Side-chain substitutions at a nanobody interface with a hemerythrin-like protein

The surface covered by the nanobody lay along helices of a hemerythrin-like domain-containing protein from Thermoflexus. It combined nonpolar leucine, methionine, alanine and tryptophan side chains with acidic residues and arginines. Binding was never measured; all structures and outcomes described here were computational predictions.

Target sequence: MEPNGSLPAIAAALRAEHRLLRQMIARMADWLTEDVPPEALKERGRMLFEALEDHARYEEEELFAHLRKRSPQARRLVEMMELVHEEVRETLRAALGSPDPREDLWTLLQLSQEHFDVEEKEVFPLAEEPSEMRPPQEGSPCLT

Starting nanobody sequence: EVQLVESGGGLVQAGGSLRLSCVASGITYSFQPRAWYRQPPGNERDWVATIVFRKIYYADSVKGRFTVSRDNAKNTLYLQMNSLEPEDTATYYCWDFLYDIWGQGTLVTVSS

This is the structural model for those sequences.
């Protein structure tokens, strides 16, 4: 059994990253309402995406990989979140390939915020729950 | 008030090295994405490198020669510049994505 203590710490780190990412999304939204040239919007959008992508890969590797083993319900939930990560990637590709990236960037921002809401309400609590962690019985540490 | 202060610029001969620092004060998160830019004399400001949470991205022109690091306890971003070329001559700026602010810059001159 893997130690569940690391999952609550991972979830806490991911929540902190969400707080920062939401502020970055708000900054990007401000730029989308300003007279910013399209190439600058793409550069800034790419930087936001790089942060989103690094965050998503960390979630997938360090949290979702563990949660999917807990139950069929947890597996379905994290698989749904992974599909949303892919939709975010596709939306950025569309924005970067467009001569006018504003609509695709707005879609990226909205998709990302809605995604964070679901993760915070449905996914992170699963990592934060005490699992069947009980005091070790007399015997090997492998049983804990 | 959020401020960025670059330092470490100066005159160096081609092939030499310099380390630049960007000290941030008043920022909310020590791990905030930040970037290095440079402005060669008489030219536009060019992107050099970006640090996000766990990854660093570099412009092709500096890959393998420049290294970014961060000391979160000091809110300081570093740019280690090795194998410097005259084309690296520029004023180097630190930029914070969240606040959309720049430092005042530090001049690097690479002589041949």
């Amino acid at each position: 059994m893997e130690p569940n203590g690391s999952l609550p710490a991972i979830a806490a780190a991911l929540r902190a990253e969400h707080r920062l990412l939401r502020q970055m999304i708000a900054r990007m939204a401000d730029w989308l309402t300003e007279d910013v040239p399209p190439e600058a919007l793409k550069e800034r959008g790419r930087m936001l995406f790089e942060a989103l992508e690094d965050h998503a890969r960390y979630e997938e590797e360090e949290l979702f990989a563990h949660l999917r083993k807990r139950s069929p319900q947890a597996r379905r939930l994290v698989e749904m979140m992974e599909l949303v990560h892919e939709e975010v990637r596709e939306t950025l590709r569309a924005a970067l390939g467009s001569p006018d990236p504003r609509e695709d960037l707005w879609t990226l921002l909205q998709l990302s915020q809605e995604h964070f809401d679901v993760e915070e309400k449905e996914v992170f609590p699963l990592a934060e729950e005490p699992s069947e962690m009980r005091p070790p019985q007399e015997g090997s540490p492998c049983l804990t | 008030e959020v401020q960025l202060v670059e330092s470490g610029g100066g005159l160096v001969q081609a092939g030499g090295s310099l380390r630049l620092s960007c000290v941030a004060s008043g920022i909310t998160y020590s791990f905030q994405p930040r970037a290095w830019y440079r402005q060669p004399p008489g030219n536009e400001r060019d992107w050099v490198a970006t640090i996000v949470f766990r990854k660093i991205y570099y412009a092709d022109s500096v890959k393998g020669r420049f290294t970014v690091s961060r000391d979160n306890a000091k809110n300081t971003l570093y740019l280690q510049m090795n194998s410097l070329e005259p084309e690296d001559t520029a004023t180097y700026y630190c930029w914070d994505f969240l606040y959309d602010i720049w430092g005042q810059g530090t001049l690097v001159t690479v002589s041949s």

Residues were numbered sequentially along each chain, not by an antibody scheme. In the starting model, the binder's CDR1 loop lay over target L20, CDR2 reached target E17 and the stretch from E50 to Y58, and CDR3 covered the area around target M24, R27, W31 and M47. Each variant was built from and compared with the reference, meaning the best design up to that point.

Together, K55→N and Y57→N in CDR2 likely favored complex formation. Binder K55 had only grazed target D54, whereas N55 rested against it, and N57 kept the tyrosine's contact with target E50. Short amides may have suited this acidic edge, although some packing on target L20 and E50 was lost elsewhere and neither substitution was tested alone. Both were carried forward.

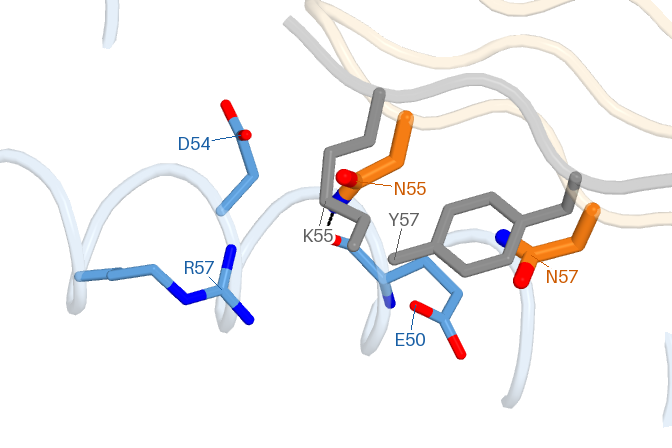
K55→N and Y57→N beside target E50, D54 and R57, with old side chains in gray, new ones in orange and target residues in blue. Dashes in these pictures mark polar contacts in a single prediction; only those that persist from model to model count as bonds in the text.

For V52→Y in CDR2 with F97→Y in CDR3, predicted affinity went down. Binder V52 had touched only target A51, while Y52 also reached M47, E50 and D54. Binder Y97 gained a hydrogen bond to the backbone of target R44 but lost contact with R27. The broader contacts brought no net benefit, and the pair was discarded.

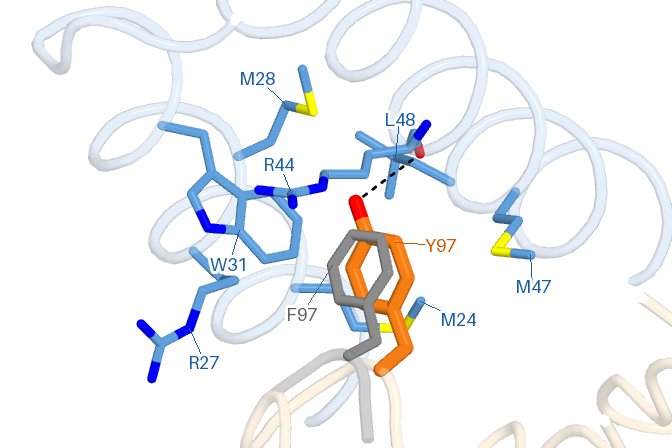
F97→Y among target M24, R27, W31, R44 and M47.

By the model's reckoning, the L98→I variant was a stronger binder than the reference, which it replaced. Isoleucine at this CDR3 position preserved the packing against target Q23 and M24 and the backbone hydrogen bond to R27, and it also reached L20. Branching closer to the backbone may have fitted this largely nonpolar patch better.

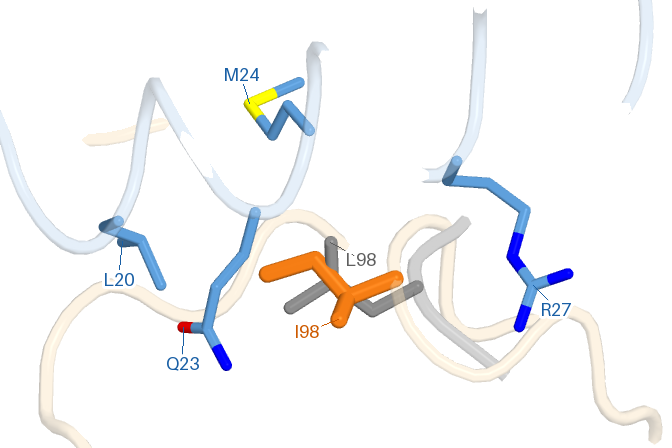
L98→I beside target L20, Q23, M24 and R27.

The variant combining R54→F in CDR2 with F97→I was predicted to bind far worse and was dropped. Binder R54 had formed salt bridges with target E17 and D54, and F97 had lain among target M24, R27, W31, R44 and M47. The variant could not be placed reliably, so its contacts were unknown. Losing the charge at one position, the aromatic ring at the other, or both could have been responsible.

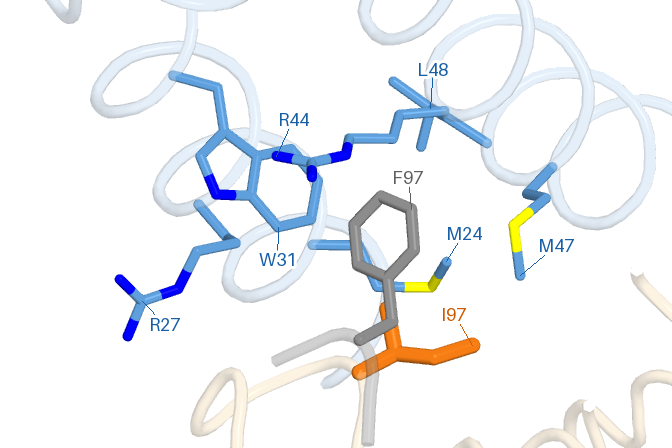
F97→I with target M24, R27, W31, R44 and M47.

With P33→H in CDR1 and R54→A, engagement with the target was expected to be severely impaired. Binder H33 kept the proline's contact with target L20 but not that with M24. Binder A54 made no stable contact, giving up both salt bridges and the packing on target D54 and Y58. The missing arginine was a plausible cause, though a cost from the histidine could not be excluded. Neither was retained.

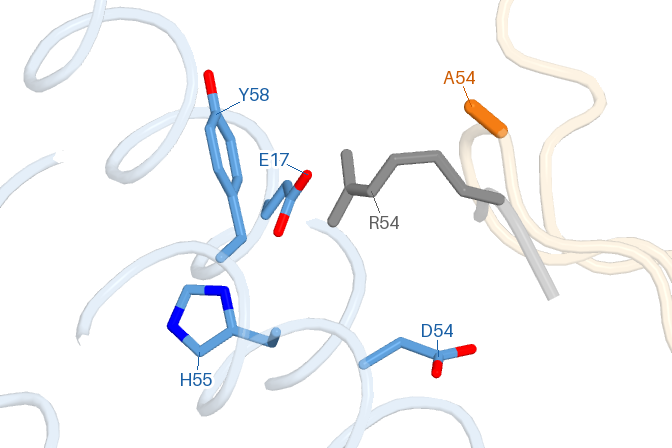
R54→A near target E17, D54, H55 and Y58.

In CDR3, F97→K together with Y99→F likely disfavored complex formation by a wide margin, and the reference stood. Binder Y99 had only brushed target R27, whereas F97 had been extensively engaged. No dependable arrangement of the complex emerged. On chemical grounds, lysine seemed a poor match for a site lined by the target's methionines, tryptophan and positively charged arginines.

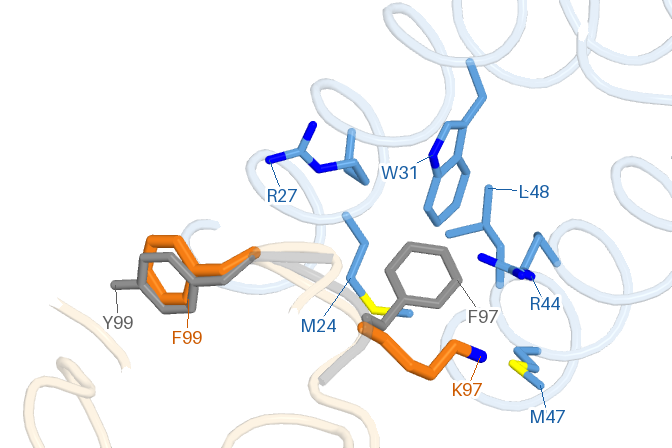
F97→K and Y99→F, overlaid on the reference pose, with target M24, R27, W31, R44 and M47.

Predicted affinity stayed about level with V52→L. Leucine kept the valine's contact with target A51 and extended to M47, while binder N57 lost its packing on target E50. A somewhat larger nonpolar side chain thus appeared to be tolerated without advantage, and valine remained in the reference.

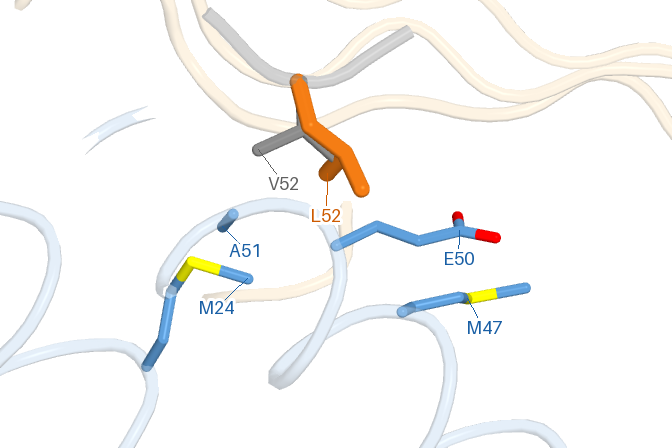
V52→L beside target M24, M47, E50 and A51.

The model judged the variant carrying N57→Y and F97→Y a weaker binder than the reference, so it was set aside. Binder Y57 packed against and hydrogen-bonded to target E50 as asparagine had, while binder N55 traded packing on target D54 for a hydrogen bond. Binder Y97 kept the phenylalanine's partners and again bonded to the backbone of target R44. The presence of F97→Y in two poorer variants suggested that this bond did not repay the cost of burying a hydroxyl, although neither variant isolated it.

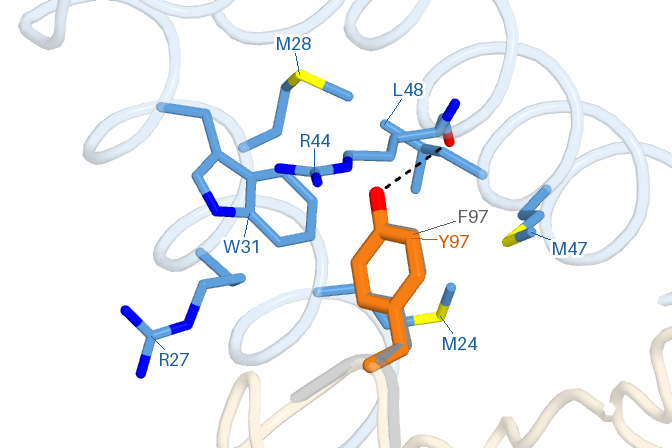
F97→Y surrounded by target M24, R27, W31, R44 and M47.

The variant with F53→L in CDR2 and D100→Y in CDR3 was computed to bind much worse and was not kept. Binder L53 still touched target E17, L20 and A51 but exchanged L21 for H55. Binder D100 had packed on target R27 and hydrogen-bonded to W31; Y100 lost both interactions, though it still lay against W31 and bonded to R44. Either removing the ring at position 53 or removing a negative charge beside target R27 might have explained the decline.

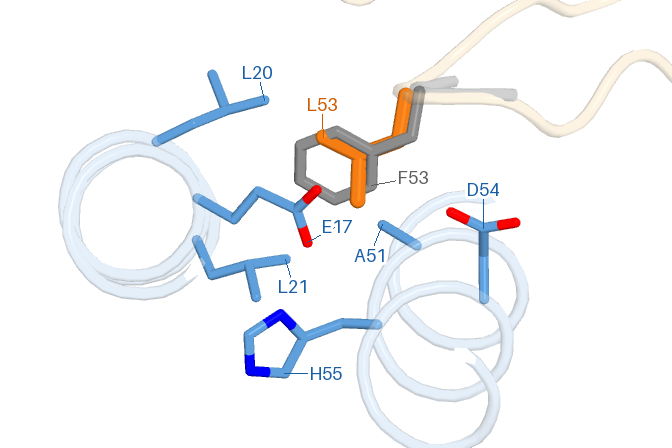
F53→L among target E17, L20, L21, A51 and H55.

When the binder took on V52→N, its modelled engagement with the target was enhanced, and this variant became the reference. Asparagine kept the contact with target A51 and added D54. Binder F53 gained a backbone hydrogen bond to target D54, and binder F31 and Q32 returned to target L20, although N57 lost its hydrogen bond to target E50. A compact polar residue may have helped seat the loops against the helices.

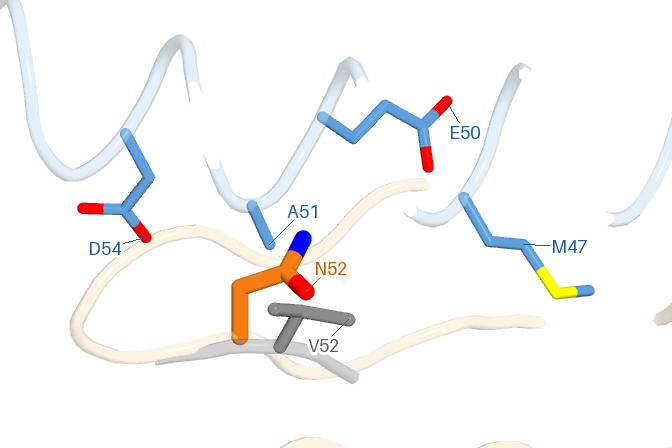
V52→N beside target M47, E50, A51 and D54.

N52→S likely left complex formation essentially unaffected. Serine touched target A51 and D54 as asparagine had and added a hydrogen bond to D54, while binder I98 picked up a contact with target L20 that came and went between models. The result was consistent with a preference for small polar side chains at position 52. The reference kept asparagine.

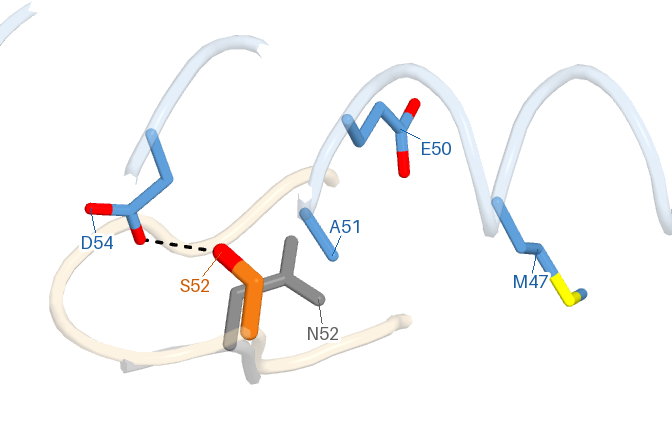
N52→S beside target M47, E50, A51 and D54.

With F53→Y, predicted affinity fell sharply. Binder F53 had nestled among target E17, L20, L21, A51, D54 and H55, with a backbone hydrogen bond to D54. Tyrosine retained only the E17 contact, and binder Y29, F31 and Q32 no longer packed on target L20. The pocket apparently could not accommodate the added hydroxyl, and phenylalanine stayed.

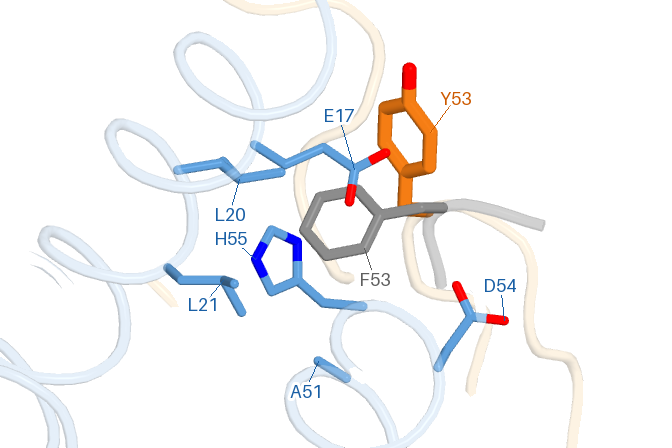
F53→Y with target E17, L20, L21, A51, D54 and H55.

According to the model, the R54→G variant was a far weaker binder than the reference, and it was rejected. Arginine had provided salt bridges to target E17 and D54, backbone-mediated hydrogen bonds with D54, and packing on D54 and Y58. Glycine held no lasting contact. This single substitution showed that the arginine mattered in itself, probably through both its charge and its reach, although glycine may also have loosened the loop.

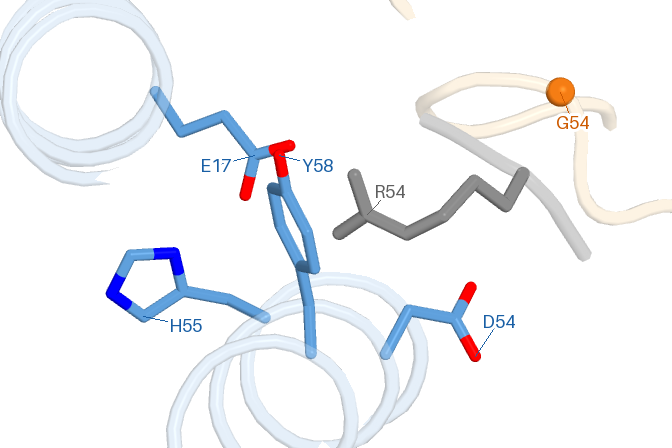
R54→G near target E17, D54, H55 and Y58.

The variant pairing F53→Y with I98→L was expected to bind far worse and was not adopted. Binder L98 reproduced the isoleucine's contacts with target Q23, M24 and R27, but Y53 found no steady partner, and neighboring N52 lost target A51 and D54. Since F53→Y alone had been very damaging, it probably accounted for most of the loss.

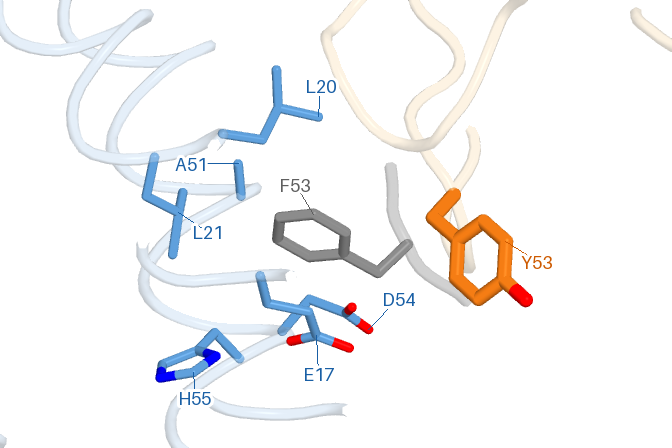
F53→Y shown with target E17, L20, L21, A51, D54 and H55.

On introduction of F53→R, engagement with the target was likely impaired, and the reference was unchanged. Arginine formed a salt bridge with target E17 but gave up the ring's other contacts, and binder R54 lost its backbone-mediated hydrogen bonds with target D54. The new charge pair seemed insufficient to replace a well-filled pocket.

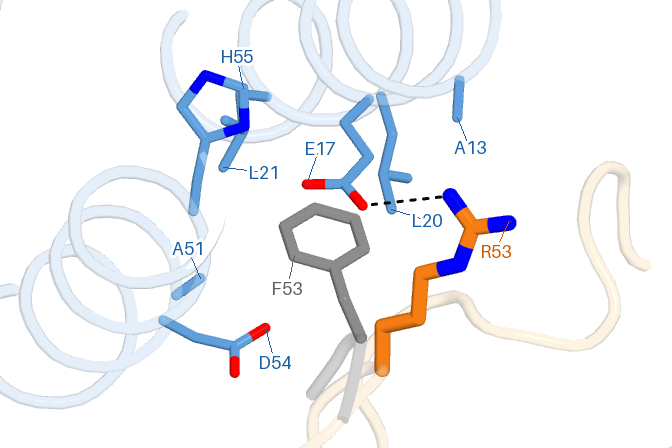
F53→R with target A13, E17, L20, L21 and D54.

W95→L in CDR3 was predicted to disfavor complex formation strongly and was not carried forward. Binder W95 had spanned target W31 and M47, whereas leucine reached only M47. Hydrophobic character alone was apparently inadequate, and the broad indole ring was probably needed to meet the target's tryptophan.

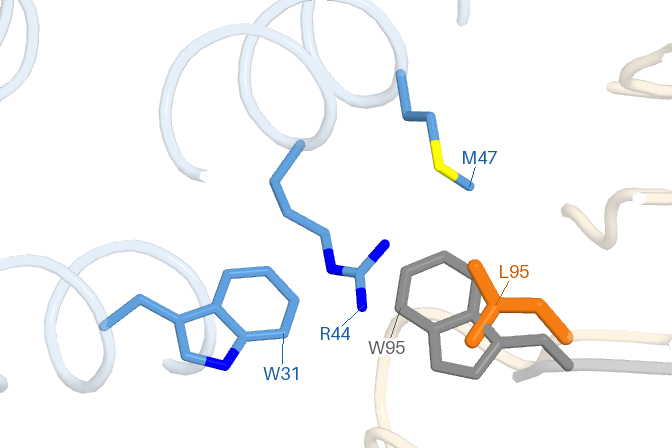
W95→L beside target W31, R44 and M47.

The best design overall carried V52→N, K55→N, Y57→N and L98→I. It was predicted to be far better than the starting nanobody, and its interface was modelled with confidence.

Final nanobody sequence: EVQLVESGGGLVQAGGSLRLSCVASGITYSFQPRAWYRQPPGNERDWVATINFRNINYADSVKGRFTVSRDNAKNTLYLQMNSLEPEDTATYYCWDFIYDIWGQGTLVTVSS

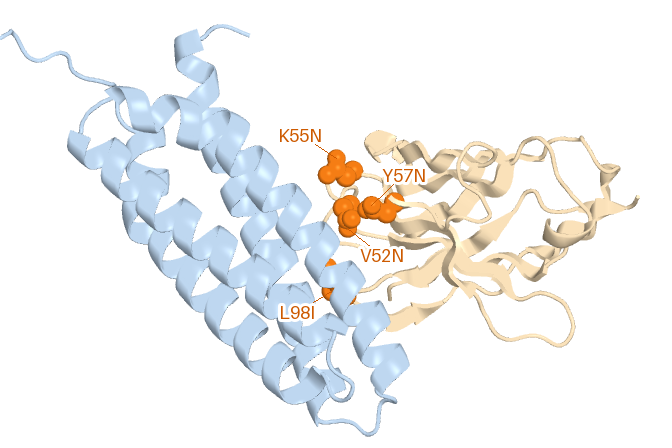
The whole final complex, with the target in pale blue, the binder in pale orange and side chains that differ from the start as orange spheres.

Taken together, the predictions favored a binder anchored through both CDR2 and CDR3. Single substitutions gave the firmest support to phenylalanine at binder position 53, in the pocket around target L20, L21 and A51; arginine at 54, paired with target E17 and D54; and tryptophan at 95, across target W31 and M47. Paired substitutions also pointed to phenylalanine at binder position 97, among target M24, W31 and M47, and more tentatively to aspartate at 100, beside target R27 and W31.

Around these anchors, the predictions favored asparagine or serine at binder position 52, isoleucine at 98 and, as a pair, asparagines at 55 and 57. They argued against removing the arginine, shrinking the aromatic anchors, or placing a hydroxyl or a charge at either anchoring phenylalanine, even where doing so offered a new hydrogen bond or salt bridge.